# Antibody loops against an ArsR/SmtB family transcription factor

The target was an ArsR/SmtB family transcription factor from Pseudomonadota.

Target sequence: MNLEQQAQTVSDLLKTLGNPTRLLILCILAERGEMCVTHLHAHLPTSLSQPALSQHLAKMRSEGILTHRQDTQKMYYKISDDKTLRLMQALHDIFCANHGENDEHTNH

Starting antibody Fv, numbered sequentially along each chain: VH: EVQLVESGGGLVQPGGSLRLSCAASGFTFSSYRMSWVRQAPGKGLEWVASIFIFLGLTDYADSVKGRFTISADTSKNTAYLQMNSLRAEDTAVYYCARVELGNMGIGLWGQGTLVTVSS VL: DIQMTQSPSSLSASVGDRVTITCRASQDIDRFLAWYQQKPGKAPKLLIYSASTLQSGVPSRFSGSGSGTDFTLTISSLQPEDFATYYCQQNVLFPWTFGQGTKVEIK

This is the structural model for those sequences.
């Protein structure tokens, strides 16, 4: 794979991760592992509709970030992409390793 | 070794405030969900609050919502429970707890710190 | 909120007995159920997670079963060190909730 194809692949992943809702979904699934849609929805902000959640899940599944399975009447999702997991861990390490006090926000 | 050590418990008057601390060691603190679970004398266990440190996502039991605030400082590997407007029914041993990744069981508990709310 | 109901509230048994404790959820919690043991004056200890998976270091005489709303903790051959109070807990939805506990006494 040449550098241009690698850059496109990384760019596409970053665009998908550049959505707060999809980041939340990925963080919940990284912590909890596999979850059914109903329970996953309950961990997300109440402003997010279940159809909107399903659209995010479908997008990430079509891009190979998530895989799904059906068990009776429940649809389960989990992260299936190792690169996505490693990137999530790196983002966590960069932005949350110095998860500072929320008391340092004084005037200039 | 892997451990949690609570501190900050004590006697406080109704309406008062107290801050509990939970010092963590031996694991990657920022990757976990931390919780506080309390047990009133002679009673069962009650979940109080939790924080998923990675996102700062907090959740509270209805009995403490608006009065208690859970937080974490990753630079100190410490979780906190700020307890305001304390009531007699808040009297309990407070356990700091680490939630296990993937299965959400509470695999690591501190030894607890007693909070007594009494005139 | 999801209520967790344990049965019985207490029991007495002899060393070597098979002991069964049940836990019922007020709604479907899938397999997101944990069992804890607590001895007097001590913090709780995780025994079983995900309804049936034994925590590392827990003796194999402990087992769990169930899914959905009905769950069981079984001690196949009760030992003196198993005198304790046992709690179930759902961890699928906030607020996380515990059962009221089952005290097991050794005769």
């Amino acid at each position: 794979m040449n550098l241009e194809q690698q850059a496109q692949t990384v760019s596409d992943l970053l665009k998908t991760l550049g959505n707060p809702t999809r980041l939340l979904i990925l963080c919940i699934l990284a912590e909890r592992g596999e979850m059914c849609v109903t329970h996953l929805h309950a961990h997300l902000p109440t402003s997010l509709s279940q159809p909107a959640l399903s659209q995010h899940l479908a997008k990430m599944r079509s891009e190979g970030i998530l895989t799904h399975r059906q068990d009776t009447q429940k649809m389960y999702y989990k992260i299936s992409d190792d690169k996505t997991l490693r990137l999530m861990q790196a983002l966590h390490d960069i932005f949350c390793a110095n998860h500072g006090e929320n008391d340092e926000h004084t005037n200039h | 070794e892997v451990q949690l050590v609570e501190s900050g418990g004590g006697l406080v008057q109704p309406g008062g405030s107290l801050r509990l601390s939970c010092a963590a060691s031996g694991f990657t603190f920022s990757s976990y969900r931390m919780s506080w679970v309390r047990q009133a004398p002679g009673k069962g266990l009650e979940w109080v609050a939790s924080i998923f440190i990675f996102l700062g996502l907090t959740d509270y039991a209805d009995s403490v919502k608006g009065r208690f605030t859970i937080s974490a400082d990753t630079s100190k590997n410490t979780a906190y429970l700020q307890m305001n407007s304390l009531r007699a029914e808040d009297t309990a041993v407070y356990y700091c707890a680490r939630v296990e990744l993937g299965n959400m069981g509470i695999g690591l508990w501190g030894q607890g710190t007693l909070v007594t709310v009494s005139s | 909120d999801i209520q967790m109901t344990q049965s019985p509230s207490s029991l007495s048994a002899s060393v070597g007995d098979r002991v069964t404790i049940t836990c019922r959820a007020s709604q479907d919690i899938d397999r997101f159920l944990a069992w804890y043991q607590q001895k007097p004056g001590k913090a709780p200890k995780l025994l079983i997670y995900s309804a049936s998976t034994l925590q590392s270091g827990v003796p194999s005489r402990f087992s769990g079963s169930g899914s959905g709303t009905d769950f069981t903790l079984t001690i196949s051959s009760l030992q003196p060190e198993d005198f304790a109070t046992y709690y179930c807990q759902q961890n699928v939805l906030f607020p996380w909730t515990f059962g009221q506990g089952t005290k097991v006494e050794i005769k």

All structures and effects on binding described here were computed predictions, and none was measured in the lab.

## The light chain at the target's H39 and Y76

The first step, light-chain V92H, ranked far lower than the starting design. In CDR-L3, the valine had packed against the target's helical H39 while its backbone hydrogen-bonded to the target's H43. The variant could not be placed reliably on the target, so its contacts were unknown. A larger, polar ring may have been hard to fit where a compact hydrophobic side chain had sat.

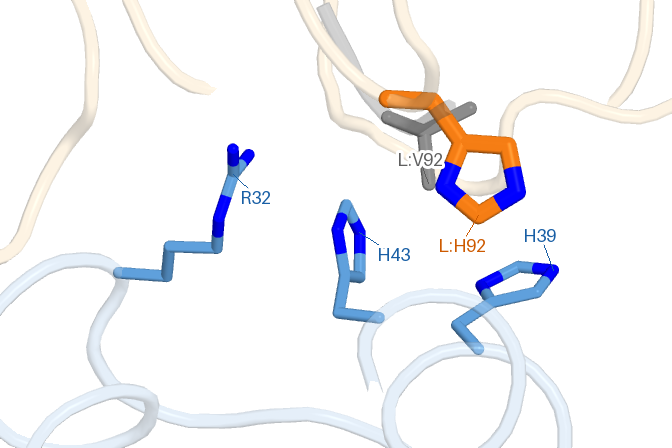
Light-chain V92H near the target's R32, H39 and H43, with the old side chain in gray, the new one in orange and target residues in blue. Dashes in these pictures mark polar contacts in a single prediction; the text follows the consensus of the predictions, so the two can differ.

Light-chain D30G was predicted to be strongly deleterious. This CDR-L1 aspartate had made a hydrogen bond to Y76, on a strand of the target, and with glycine there was no dependable model of the complex. Glycine has no side chain to accept that bond and also makes a loop more flexible, and either effect could have contributed.

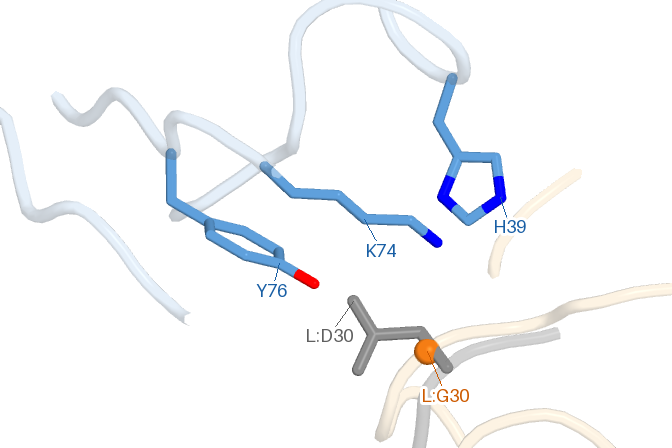
Light-chain D30G with the target's H39, K74 and Y76.

## CDR-H2 near the target's C27

With heavy-chain L55F, predicted affinity was essentially unchanged. The leucine had packed against the target's L24 and C27, whereas the phenylalanine kept only C27. The antibody shifted, so that heavy-chain F54 lost its own contact with C27 and the backbone of light-chain V92 gained a hydrogen bond to the target's R32. The site seemed to accept a larger hydrophobic group without rewarding it, and the starting design remained the parent sequence.

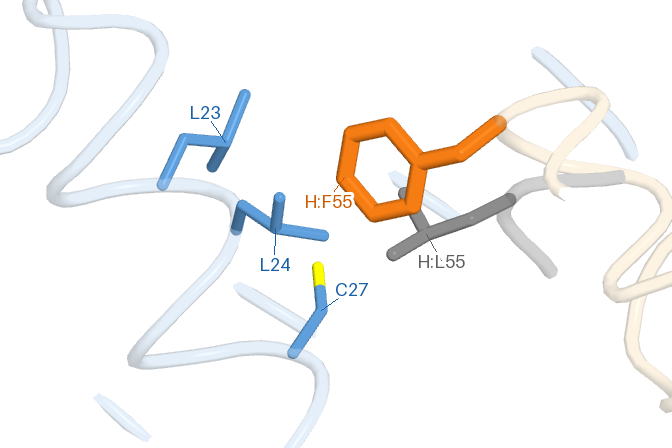
Heavy-chain L55F beside the target's L23, L24 and C27.

The next step combined heavy-chain F52K+L55F+L101R with light-chain V92Y, and the modelled interface deteriorated sharply. In the parent sequence, heavy-chain F52 had rested on the target's E31, L101 had grazed it, and L55 and light-chain V92 had made the contacts described above. No convincing pose emerged, even with new positive charges at positions near that glutamate. L55F had been tolerated alone and V92Y echoed the earlier ring at that position, but no single change could be blamed.

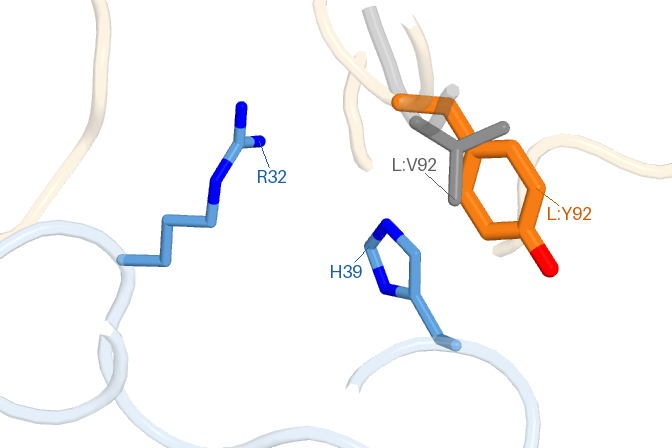
Light-chain V92Y with the target's R32 and H39.

## The heavy chain around the target's E31

Heavy-chain R33I ranked far below the parent sequence. The CDR-H1 arginine had formed a salt bridge with the target's E31, while also lying close to the like charge of the target's R32. Isoleucine could supply neither charge nor hydrogen bonds to this polar stretch of helix, and the variant's position on the target was left uncertain.

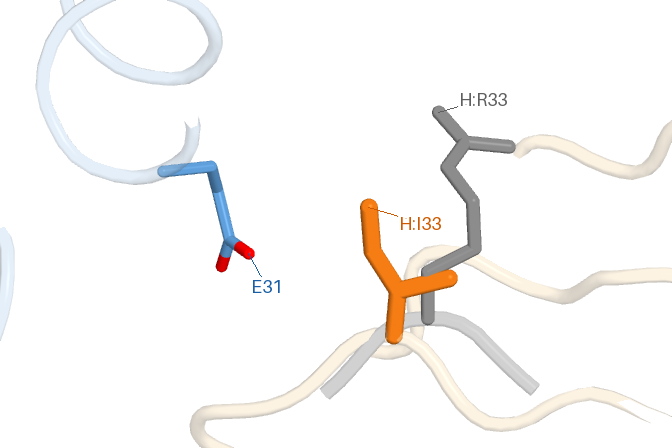
Heavy-chain R33I next to the target's E31.

At the same position, heavy-chain R33S was predicted to be neutral. Serine only brushed the target's E31, and the salt bridge disappeared as the antibody settled differently. Heavy-chain F52 gained packing against the target's A30, heavy-chain F54 traded the target's C27 and C96 for L85 and Q89, and light-chain L93 left the target's H39.

The salt bridge was therefore dispensable in the model, and its loss alone could not account for the isoleucine result. Perhaps a small polar residue allowed a compensating rearrangement that a branched hydrophobic one did not. The parent sequence kept its arginine.

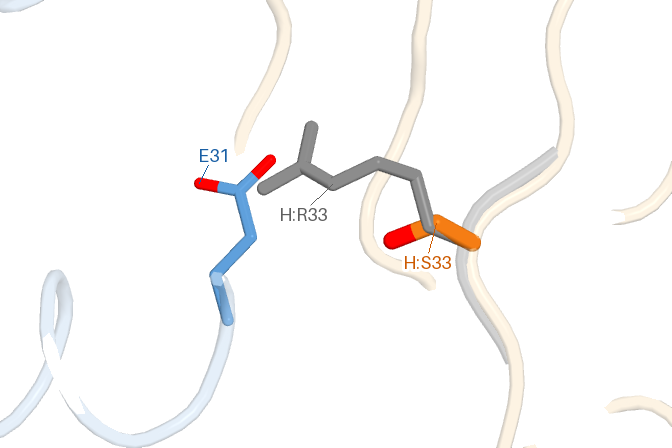
Heavy-chain R33S near the target's E31, with the old binder laid onto the new pose.

Predicted affinity increased with heavy-chain L101I. In CDR-H3, the leucine had made only marginal contact with the target's E31, and the isoleucine was similarly marginal against A30 and E31. The pose shifted, but these faint contacts did not explain the gain. Branching closer to the backbone might have altered how the loop sat. This variant became the parent sequence.

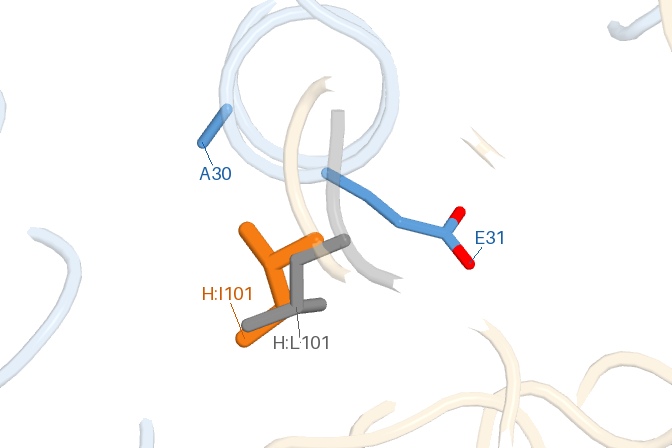
Heavy-chain L101I beside the target's A30 and E31.

Heavy-chain S31V+R33K+I101F together with light-chain D30N was predicted to be highly deleterious. Heavy-chain S31 and I101 had been peripheral, the former near the target's H92, while heavy-chain R33 had packed and paired with the target's E31. Light-chain D30 had by now become well connected, with packing and hydrogen bonds to the target's H39 and Y76 and a salt bridge to its K74.

The variant had no trustworthy pose. Asparagine would have removed the charge that paired with K74, a plausible cost, but the shorter lysine or the new hydrophobic side chains could also have mattered.

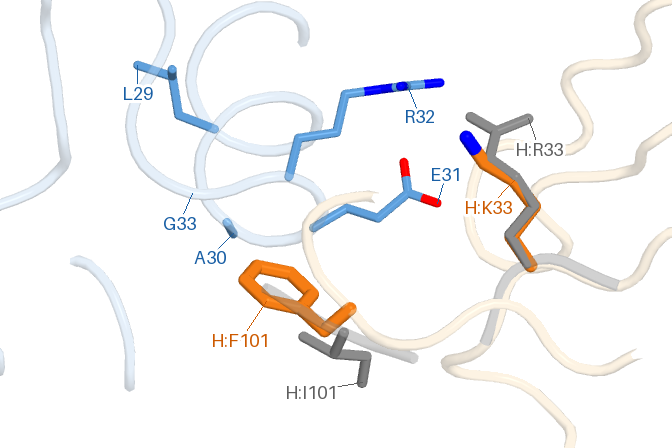
Heavy-chain I101F and R33K near the target's A30, E31 and R32, with the variant laid onto the earlier design's pose.

Heavy-chain F52Y ranked level with the parent sequence and was not kept. Both rings packed against the target's E31, and the added hydroxyl found no new hydrogen bond to the target. The shared aromatic face, which can lie along the nonpolar part of a glutamate, probably provided the useful contact.

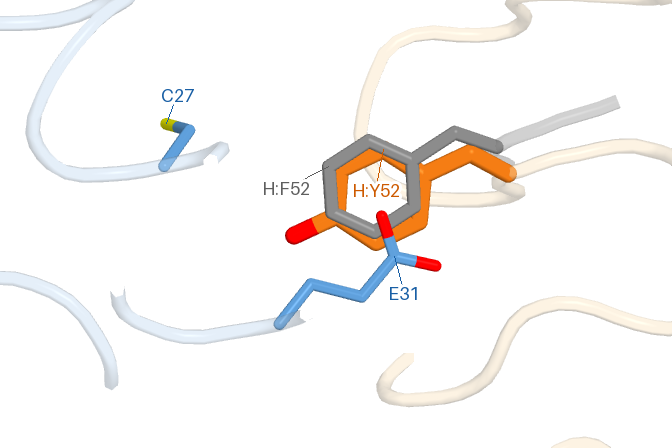
Heavy-chain F52Y with the target's C27 and E31.

Predicted affinity decreased steeply with heavy-chain R33A+F52W+F54Y+L55N. The old residues had spanned much of the heavy-chain interface, with R33 and F52 on the target's E31, F54 on its H92 and C96, and L55 on its C27. The replacements gave no reliable complex to inspect. Removing a charge, enlarging two rings and making a hydrophobic contact polar may together have been too disruptive, though their separate effects were unknown.

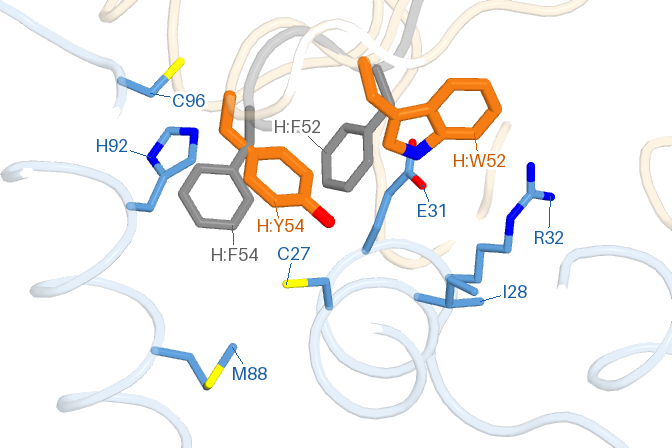
Heavy-chain F54Y and F52W near the target's C27, E31, H92 and C96, with the variant laid onto the earlier design's pose.

## CDR-L1 beside the target's R32 and M35

The modelled interface improved with light-chain F32W. Phenylalanine had only skimmed the target's R32, E34 and M35, whereas tryptophan packed against R32 and M35, where a target helix gives way to a loop. A broad indole ring suits both arginine and methionine side chains, and its extra reach probably turned a near miss into useful packing.

The pose also adjusted. Light-chain L93 moved from the target's H39 to A42, and heavy-chain R33 no longer sat close to the target's positively charged R32, which may have helped too. The tryptophan joined heavy-chain I101 in the parent sequence.

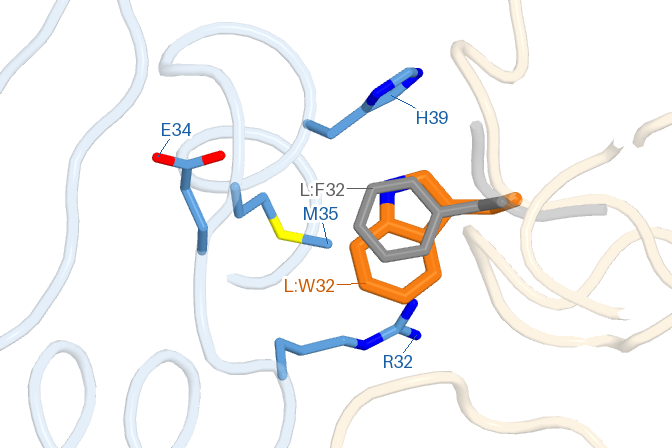
Light-chain F32W with the target's R32, E34, M35 and H39.

## CDR-H2 at the target's H92

Heavy-chain F54Q left predicted affinity about where it was. In this parent sequence, the phenylalanine had packed against the target's M88, Q89 and H92. Glutamine packed on and hydrogen-bonded to Q89, and its backbone bonded to H92. As the pose shifted, the backbone of heavy-chain G56 also bonded to H92. Polar contacts apparently made up for the lost ring without surpassing it.

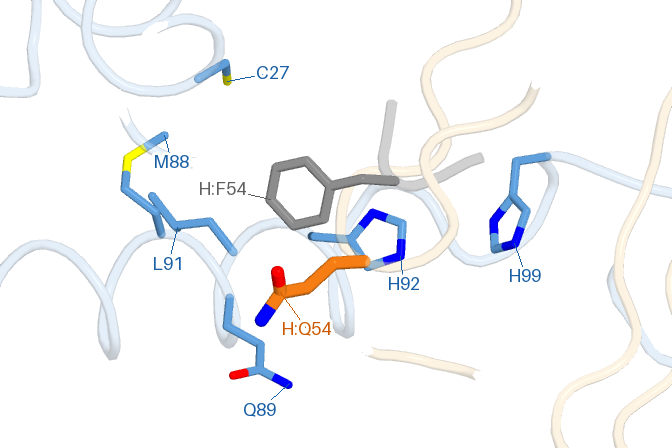
Heavy-chain F54Q near the target's M88, Q89 and H92.

Heavy-chain F54M was likewise predicted to be neutral. Methionine gave up the packing against the target's M88 and Q89, but kept it against H92 and added a backbone hydrogen bond there. Together with the glutamine result, this suggested that the position did not require an aromatic residue. Neither change was carried forward.

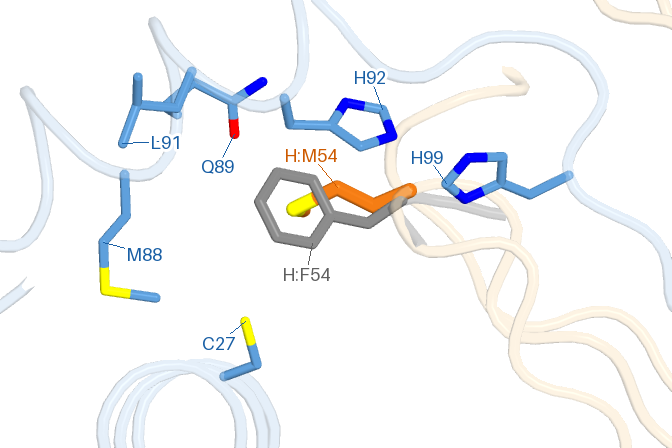
Heavy-chain F54M near the target's M88, Q89 and H92.

## CDR-H2 along the target's C27 and E31, with CDR-L1

Heavy-chain F52Y+L55V+T58H with light-chain I29V ranked higher than the parent sequence. On the heavy chain, Y52 still packed on the target's E31 and V55 on its C27, while H58 made no consistent contact where threonine had grazed the target's D103. Light-chain V29, like the isoleucine before it, lay just within reach of the target's H39, and light-chain L93 lost packing against the target's H43.

Nothing in these contacts explained the gain, and no individual change could take the credit. All four went into the new parent sequence.

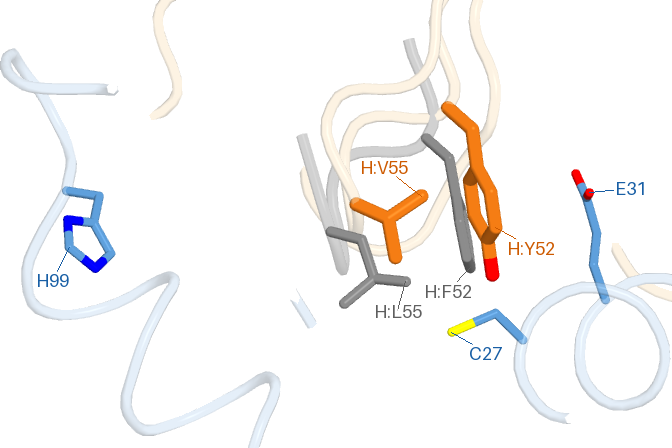
Heavy-chain L55V and F52Y with the target's C27, E31 and H99.

The reversion heavy-chain Y52F was predicted to be neutral, so the tyrosine stayed. Either ring again packed against the target's E31. With the hydroxyl making little difference in both backgrounds, the preceding gain more likely came from one or more of the other three changes.

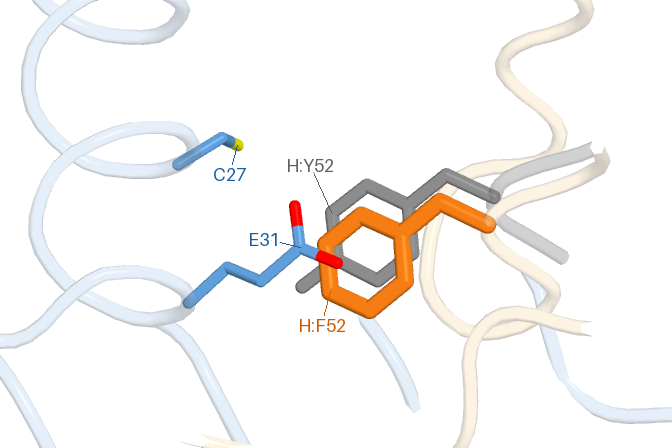
Heavy-chain Y52F beside the target's C27 and E31.

For heavy-chain Y52F+F54A+L57F with light-chain D28E, the modelled interface deteriorated. Heavy-chain F52 kept the contact with the target's E31, A54 still touched its H92, and F57 reached its L24, where leucine had had no lasting contact. Light-chain E28 preserved the aspartate's backbone hydrogen bond to the target's H39 and salt bridge to K74, and added packing against K74.

More contacts thus did not mean a higher rank. Alanine may have covered H92 less well than the larger residues had, but only Y52F had been tested alone, and the cause remained unresolved. The parent sequence was retained.

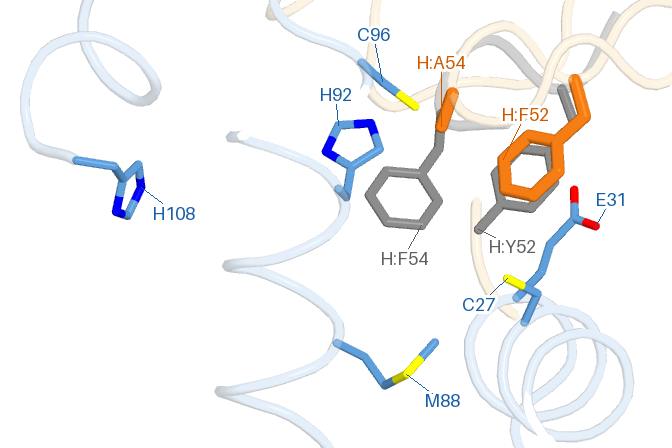
Heavy-chain F54A and Y52F near the target's C27, E31, M88 and H92.

## The whole interface

The best design carried heavy-chain F52Y+L55V+T58H+L101I and light-chain I29V+F32W. It ranked far higher than the starting design, although confidence in its predicted interface was only moderate.

Final sequence: VH: EVQLVESGGGLVQPGGSLRLSCAASGFTFSSYRMSWVRQAPGKGLEWVASIYIFVGLHDYADSVKGRFTISADTSKNTAYLQMNSLRAEDTAVYYCARVEIGNMGIGLWGQGTLVTVSS VL: DIQMTQSPSSLSASVGDRVTITCRASQDVDRWLAWYQQKPGKAPKLLIYSASTLQSGVPSRFSGSGSGTDFTLTISSLQPEDFATYYCQQNVLFPWTFGQGTKVEIK

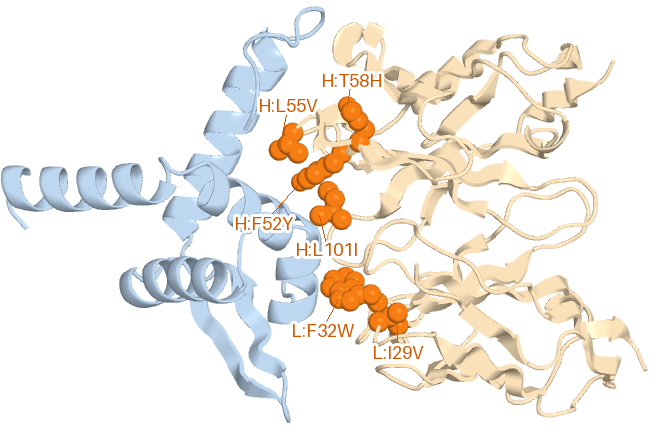
The final complex, with the target in pale blue, the binder in pale orange and side chains that differ from the start as orange spheres.

The predictions favored a binder that gripped the target's E31 and R32 with both chains. Heavy-chain position 52 suited phenylalanine or tyrosine against E31, alongside a backbone hydrogen bond from heavy-chain G102 and packing from M104, which were never varied. Tryptophan at light-chain position 32 covered the target's R32 and M35 and gave the most readily explained gain. Heavy-chain position 33 accepted arginine or serine, and position 101 favored isoleucine over leucine.

Elsewhere, the models favored keeping acidic light-chain D28 and D30 by the target's K74 and Y76, and compact light-chain V92 against its H39. A hydrophobic residue at heavy-chain position 55 suited the target's C27, while position 54 accepted phenylalanine, methionine or glutamine near its H92.

The clearest changes to avoid, by these predictions, were light-chain V92H, light-chain D30G and heavy-chain R33I. Tyrosine at light-chain position 92, asparagine at light-chain position 30 and alanine at heavy-chain position 54 also deserved caution, though each appeared only within a combination that ranked lower.